# Fitting a minibinder to a Rhynchospora dehydrogenase-like protein

The surface covered by the starting binder consisted mainly of an exposed strand edge and a neighboring hydrophobic helix. It belongs to a (+)-neomenthol dehydrogenase-like protein from Rhynchospora, and the sequence may represent just one domain.

Target: MMEAFLPLLQLSNAGRIVNVSSTRGQLQDLREKLRKELEDIDNLTVERIDQLTNSFPKHVRDNMVEKDGWPPRFDAYRASKVLMNAYTRIIAKRYPGVTINCVNPGYVRTDFNSNTGALTVSEGAEGPAMVALAQGGPTGQFYDQTRLSTF

Starting binder, 71 residues: SFQIMYFDNIKNEKLKKDLKKLFKKYPGVKPVEDKDGNIIALINEVFSTPEELKAEKELYKAIEEIIKKYQ

Computed backbone of the complex, before any changes:
């Protein structure tokens, strides 16, 4: 849904988007074929990401996630983060006037942790805030907390 | 999943007022305001239920209409 807000952000000279992701969405654990496809941002398309997104729920129900190249028993949370990361990279390339990055905020005891997080809400919020305040910083990147990392 | 969107202050008072009214209707979109009431960021909670996805699509259209109104 990131594209819905782009008209508003483009009114700003310094519009910035931070997608809250996870290290669980990094590419290193994917099988080679899918990993290489998602690494190849010059050829990866929004249509392909949409296809993977739309097929995943059915494949989870049918225990067939491997059909699209996902590892066995890959869960929906991890798939959503992988696809969010891929989408971020494509949209950042398409809209160079807007800085668009992903961040792993660490364990945050909010909507996506069940109170077993290793970091407080304040510490988790610092990572996204630092990325969001980095006017003129890189775009299309993944930050592991406050450190630049790889997809 | 969350999206955090930062932008320069929205200074058009009519645009700001319409956006604040709009976002009150969408609890998944939370404006962050400065001390003067200017919107400086949005936090968008990504939803997956059919009702929530419909609401996000309606929000997209509503934002476009407000922007057109002040162009």
């Amino acid at each position: 849904m990131m594209e819905a807000f782009l008209p508003l952000l483009q009114l700003s000279n310094a519009g910035r988007i931070v997608n809250v992701s996870s290290t669980r969405g990094q590419l290193q654990d994917l099988r080679e074929k899918l990993r290489k496809e998602l690494e190849d941002i010059d050829n990866l398309t929004v249509e392909r990401i949409d296809q993977l997104t739309n097929s995943f729920p059915k494949h989870v129900r049918d225990n067939m996630v491997e059909k699209d190249g996902w590892p066995p028993r890959f869960d929906a949370y991890r798939a959503s983060k992988v696809l969010m990361n891929a989408y971020t990279r494509i949209i950042a390339k398409r809209y160079p006037g807007v800085t668009i990055n992903c961040v792993n905020p660490g364990y945050v005891r909010t909507d996506f942790n069940s109170n077993t997080g290793a970091l407080t809400v304040s510490e988790g919020a610092e990572g996204p805030a630092m990325v969001a305040l980095a006017q003129g910083g890189p775009t299309g990147q993944f930050y592991d907390q406050t450190r630049l990392s790889t997809f | 999943s969350f999206q955090i969107m930062y932008f320069d202050n929205i200074k058009n008072e009519k645009l700001k007022k319409d956006l604040k009214k709009l976002f009150k209707k969408y609890p998944g979109v939370k404006p962050v305001e400065d001390k003067d009431g200017n919107i400086i960021a949005l936090i968008n909670e990504v939803f997956s239920t059919p009702e929530e996805l419909k609401a996000e699509k309606e929000l997209y259209k509503a934002i476009e209409e407000i922007i057109k109104k002040y162009q």

The binder's first strand paired with target R16, V18 and V20, while its helices lay against the target's N-terminal helix around F5 and L8. All structures and binding effects here are computed estimates, not measurements. Mutations always refer to the binder, and each candidate was built from the working design, the best so far.

## Candidate 1: M5F and Y60K

Predicted affinity after M5F and Y60K was about unchanged. The phenylalanine kept methionine's contacts with target F5, L9 and I17 and also reached M1 and M2, while binder K60 touched target A4 as tyrosine had. This greasy patch apparently accommodated a ring without rewarding it. Neither mutation was kept.

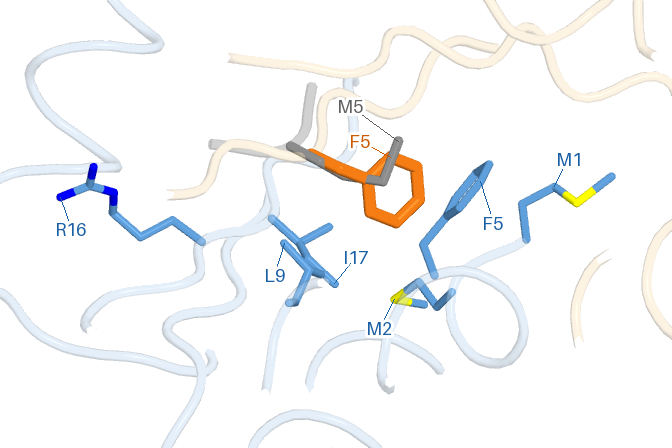
M5F near target F5, L9 and I17, with the old side chain gray, the new one orange and target residues blue. The close-ups each come from a single predicted structure, whose polar contacts are dashed; some don't hold up in repeat predictions, and the text doesn't count them.

## Candidate 2: Y6H and I67V

The computed verdict on Y6H and I67V was essentially unchanged binding. Histidine traded side-chain packing against target R16 for L133 but preserved the backbone hydrogen bond to R16, which may explain the tolerance. The smaller valine still reached target P7, L8 and L11. The working design stayed.

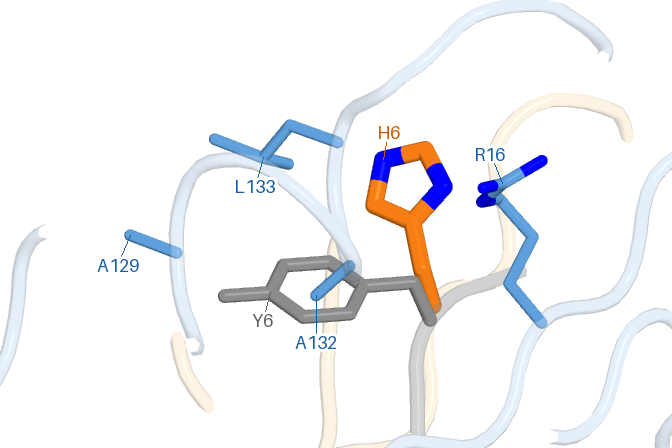
Y6H beside target R16, A132 and L133.

## Candidate 3: L42F and E56S

L42F with E56S seemed to diminish predicted affinity. Binder L42 had rested against target F5, and E56 against M1. Crowding by the ring or lost reach with serine could have been responsible, but no reliable pose emerged to tell. Both were dropped.

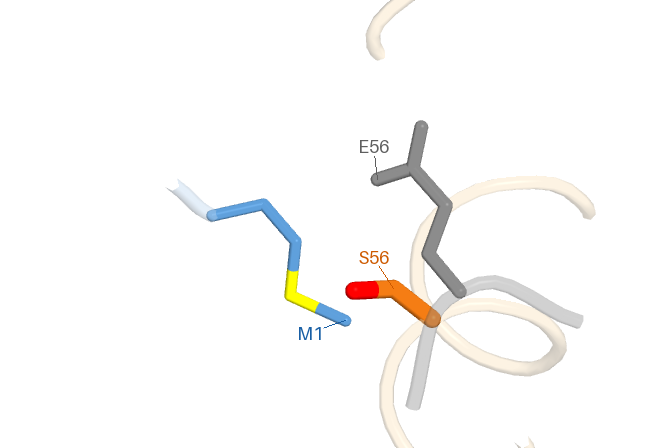
E56S near target M1, with the variant laid onto the earlier pose.

## Candidate 4: I4L and Y60Q

Carrying I4L and Y60Q, the modelled complex appeared as stable as the working design. Leucine retained the backbone bond to target V18 and added side-chain contact there; glutamine touched target E3 as well as A4. Binder F7 lost target L8, perhaps offsetting these gains. Neither was adopted.

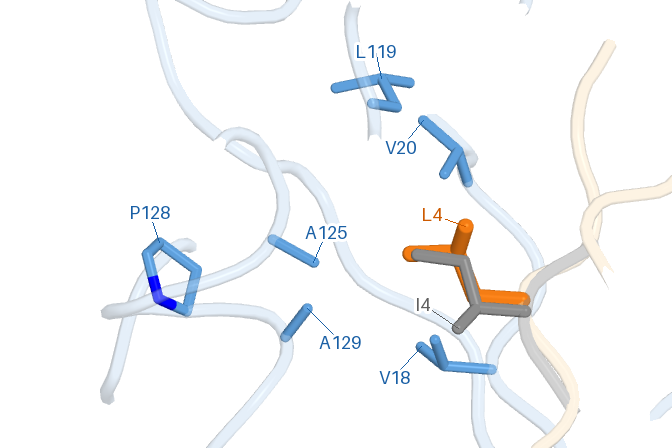
I4L among target V18, V20 and P128.

## Candidate 5: D8Y and L19V

D8Y with L19V was predicted to be unfavorable, and was discarded. Binder D8 had hydrogen-bonded with the target's S12–N13 loop, and L19 had touched target L8. A bulky tyrosine might disturb that polar junction, and valine might fall short, but the variant's placement was too uncertain to say.

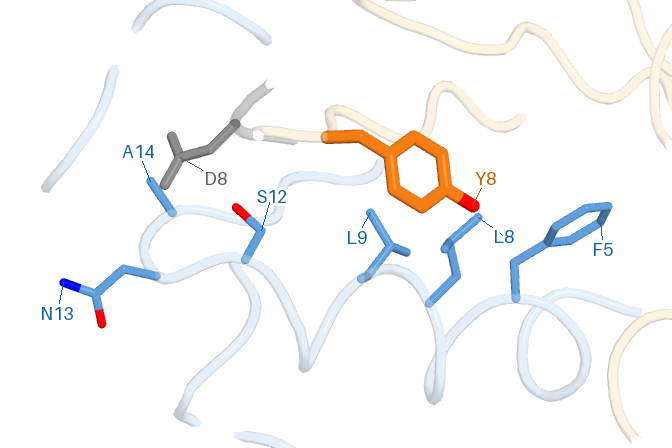
D8Y near target S12, N13 and A14, with the variant laid onto the earlier pose.

## Candidate 6: I4A and N44D

Expected affinity fell after I4A and N44D, and no trustworthy pose was found. Binder I4 had paired with target V18, and N44 had lain against target F5. Alanine favors strands less than isoleucine or leucine, and aspartate puts charge beside a hydrophobic ring; either could have hurt. Both were set aside.

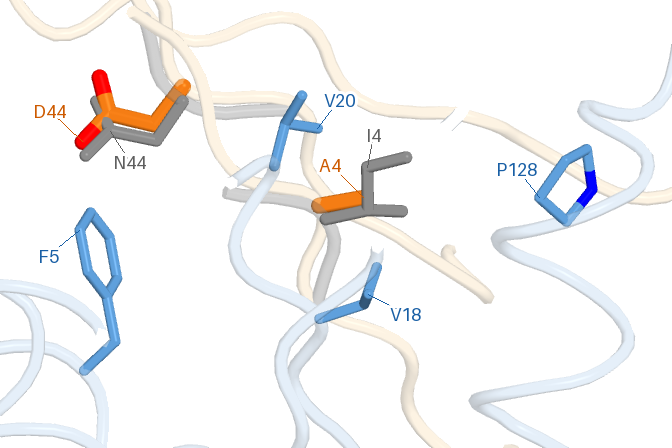
I4A and N44D with target F5, V18 and V20.

## Candidate 7: E56L and I63Y

For E56L and I63Y, the verdict was greatly reduced predicted binding. The original residues had touched target M1 and F5, respectively. Tyrosine may have been too large for the space beside F5, although without a dependable pose the cause remained open. Neither was retained.

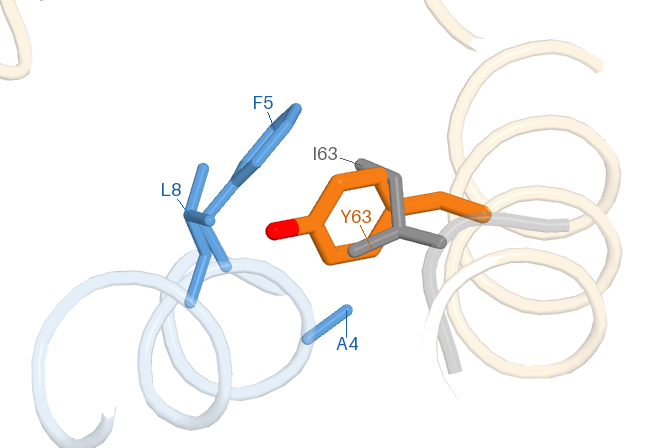
I63Y beside target A4, F5 and L8.

## Candidate 8: F2I and Y26M

F2I with Y26M seemed to enhance predicted affinity greatly. Isoleucine, a good strand former, preserved both backbone bonding and packing with target V20. The flexible methionine reached target F5, whereas binder Y26 had made no steady contact.

The pose also shifted: binder I4 gained target A132 and L19 gained F5, while E56 left M1. The gain may reflect this broader refitting and cannot be assigned to either mutation alone. This became the working design.

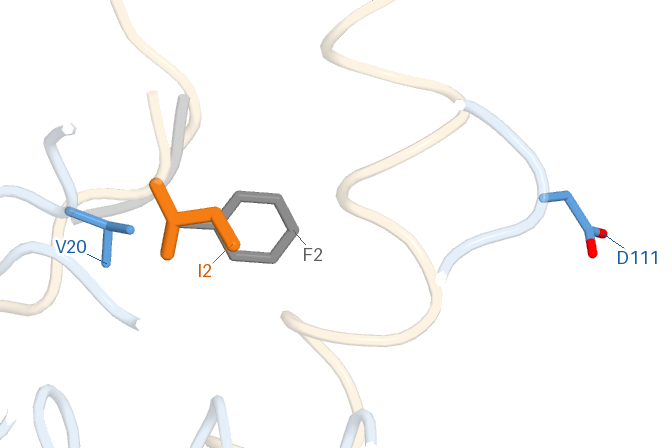
F2I beside target V20 and D111.

## Candidate 9: D18F and L19I

With D18F and L19I, the complex was predicted to be about as stable as the working design. Phenylalanine touched target L8 as aspartate had, but isoleucine only grazed F5, where leucine had met both F5 and L8. A new salt bridge between binder D8 and target R16 may have balanced lost packing at binder I4. The pair was not kept.

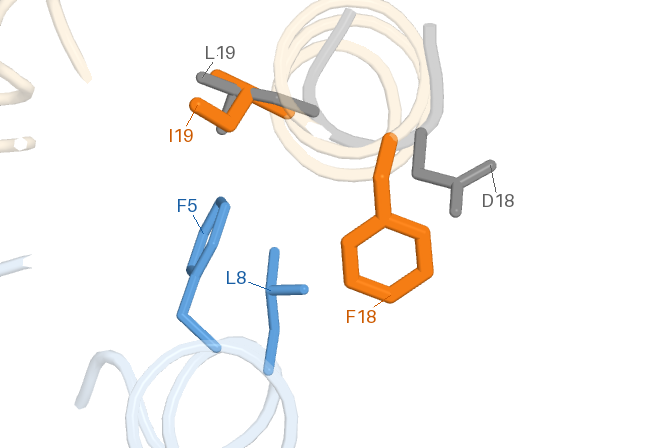
D18F and L19I beside target F5 and L8.

## Candidate 10: M5Q and Y6F

The computed effect of M5Q and Y6F was strongly unfavorable. Both residues kept their partners: target F5, L9 and I17 for glutamine, R16 and L133 for phenylalanine. Burying a polar amide in a patch that had accepted methionine and phenylalanine is a plausible cause, though the lost tyrosine hydroxyl could also have mattered. Both were rejected.

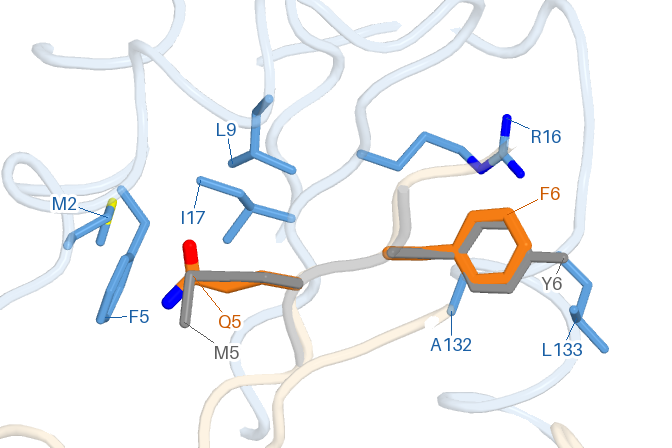
M5Q and Y6F with target F5, L9, R16, I17 and L133.

## Candidate 11: I2Y and E52K

Predicted affinity dropped sharply after I2Y and E52K. Tyrosine kept the backbone bond to target V20, but its side chain moved from V20 to F112. Binder E52 had touched target Y77 and formed a salt bridge with K81; lysine held neither, consistent with charge repulsion. The pose shifted, binder I4 lost packing, and the working design stood.

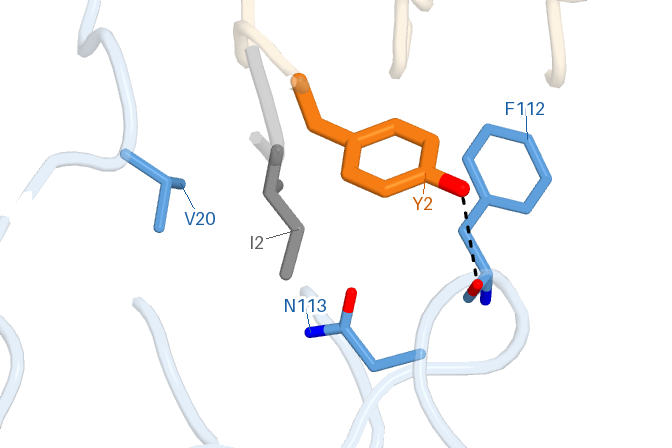
I2Y near target V20, F112 and N113.

## Candidate 12: P31K and I66L

The modelled verdict on P31K and I66L was improved binding. Neither proline nor lysine at binder position 31 steadily touched the target, and leucine met the same target A125, E126 and A129 as isoleucine. These contacts do not explain the gain, although leucine suits helices better and removing proline may help a strand. Elsewhere, binder F7 gained target F5 and D8 bonded to N13. Both mutations entered the working design.

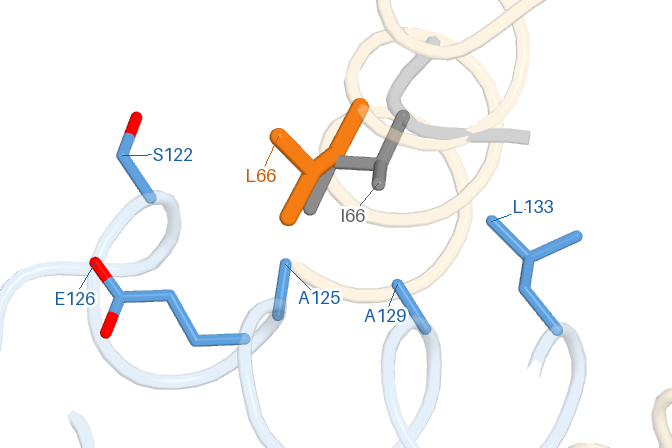
I66L against target A125, E126 and A129.

## Candidate 13: K54H and E58Y

K54H with E58Y appeared to weaken predicted affinity severely. Histidine lost lysine's marginal contact with target D111. Tyrosine met target V121 instead of D111, removing a close pairing of negative charges, which would ordinarily help. Lost contacts from binder M5 to target I17, and from N9 and K14 to target L11, may have mattered more. Neither mutation survived.

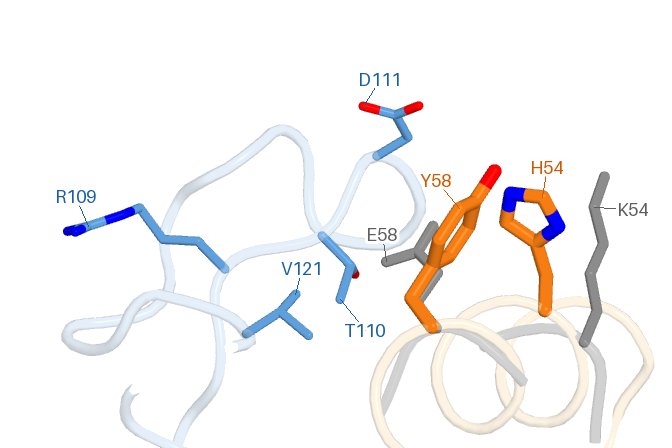
K54H and E58Y near target D111 and V121.

## Candidate 14: I2L and I63T

Carrying I2L and I63T, the modelled complex looked far less stable than the working design. Leucine maintained the interactions with target V20. Binder I63 had covered target A125 and P128, whereas the smaller, more polar threonine touched A129. Binder I4 also lost target V18 and A132, suggesting a loosened hydrophobic cluster. The pair was dropped.

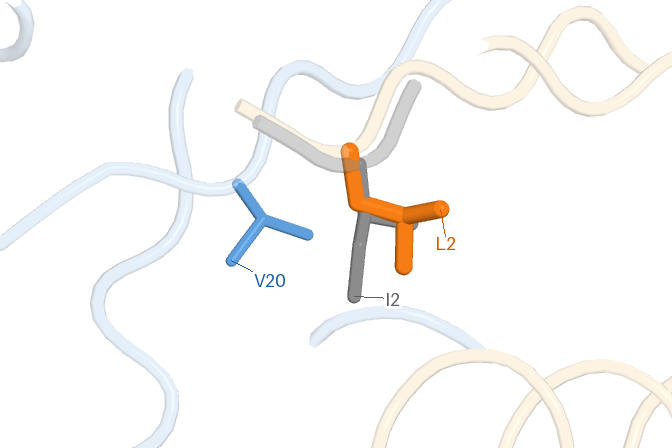
I2L beside target V20.

## Candidate 15: S1W and F47L

S1W with F47L proved highly unfavorable in the prediction. Tryptophan exchanged serine's hydrogen bond to target K81 for contact with M84. Leucine lost the hold that binder F47 had on target T53 and M84. The new ring apparently could not replace both interactions, and neither mutation was carried forward.

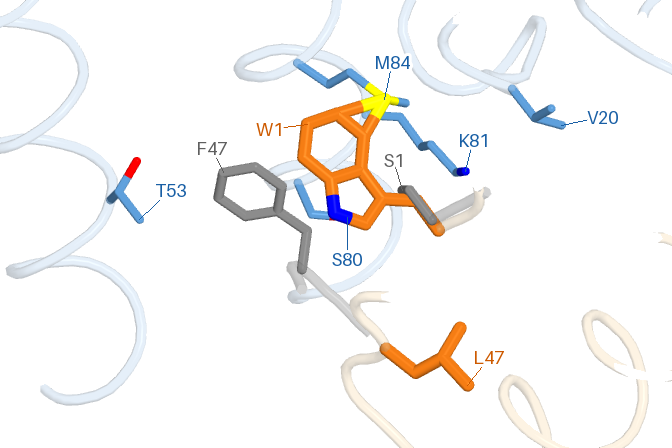
S1W and F47L near target T53, K81 and M84.

## Candidate 16: E52F and E58K

Computed affinity after E52F and E58K was much lower. Binder E52 had lain against target Y77 and F112, and E58 against D111; neither replacement made steady contact. Lysine might have attracted D111, but no salt bridge formed, and distant contacts with target I17 and L11 disappeared. The working design remained.

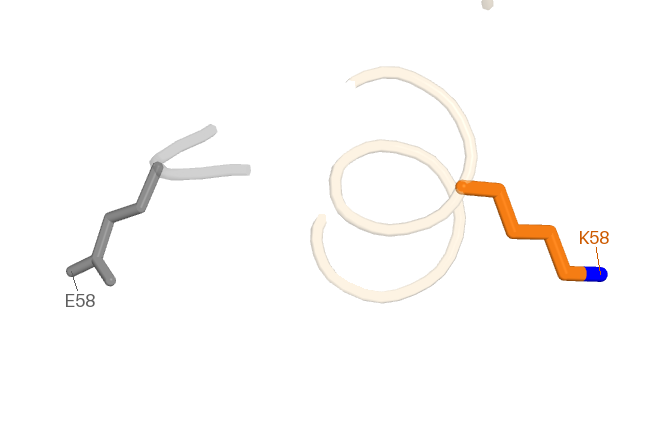
E58K, with the old binder laid onto the new pose and no target residue close enough to draw.

## The final design and what the target wants

Candidate 12 was the best overall, combining F2I, Y26M, P31K and I66L. It had a confidently modelled interface and far better predicted binding than the start.

Final binder: SIQIMYFDNIKNEKLKKDLKKLFKKMPGVKKVEDKDGNIIALINEVFSTPEELKAEKELYKAIEELIKKYQ

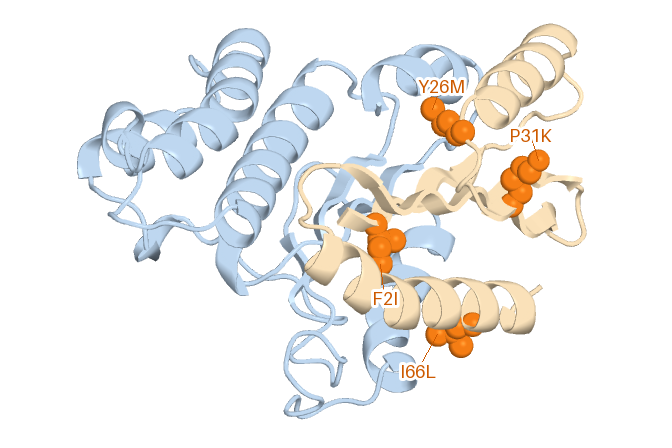
The final complex, with the target pale blue, the binder pale orange and mutated side chains as orange spheres.

The predictions favor a binder strand whose positions 2, 4 and 6 pair with target V20, V18 and R16. Isoleucine suited position 2, isoleucine or leucine position 4, and a hydrophobic side chain position 5. Around target F5 and L8, they favor nonpolar cover from binder F7, L19 and M26. Aliphatic residues at binder 59, 63, 66 and 67 completed the interface along the target helix bearing A125, P128 and A129.

At the margins, the favored design kept binder S1 and E56 beside target K81, D8 at the S12–N13 loop, F47 against M84, and E52 against Y77 and F112.

The predictions argue against polar replacements at binder 5 or 63, alanine at 4, added bulk at 1 or 8, and replacing E52 or E58, even though E58 sits beside a like charge. Because every candidate carried paired mutations, each of these preferences remains an inference.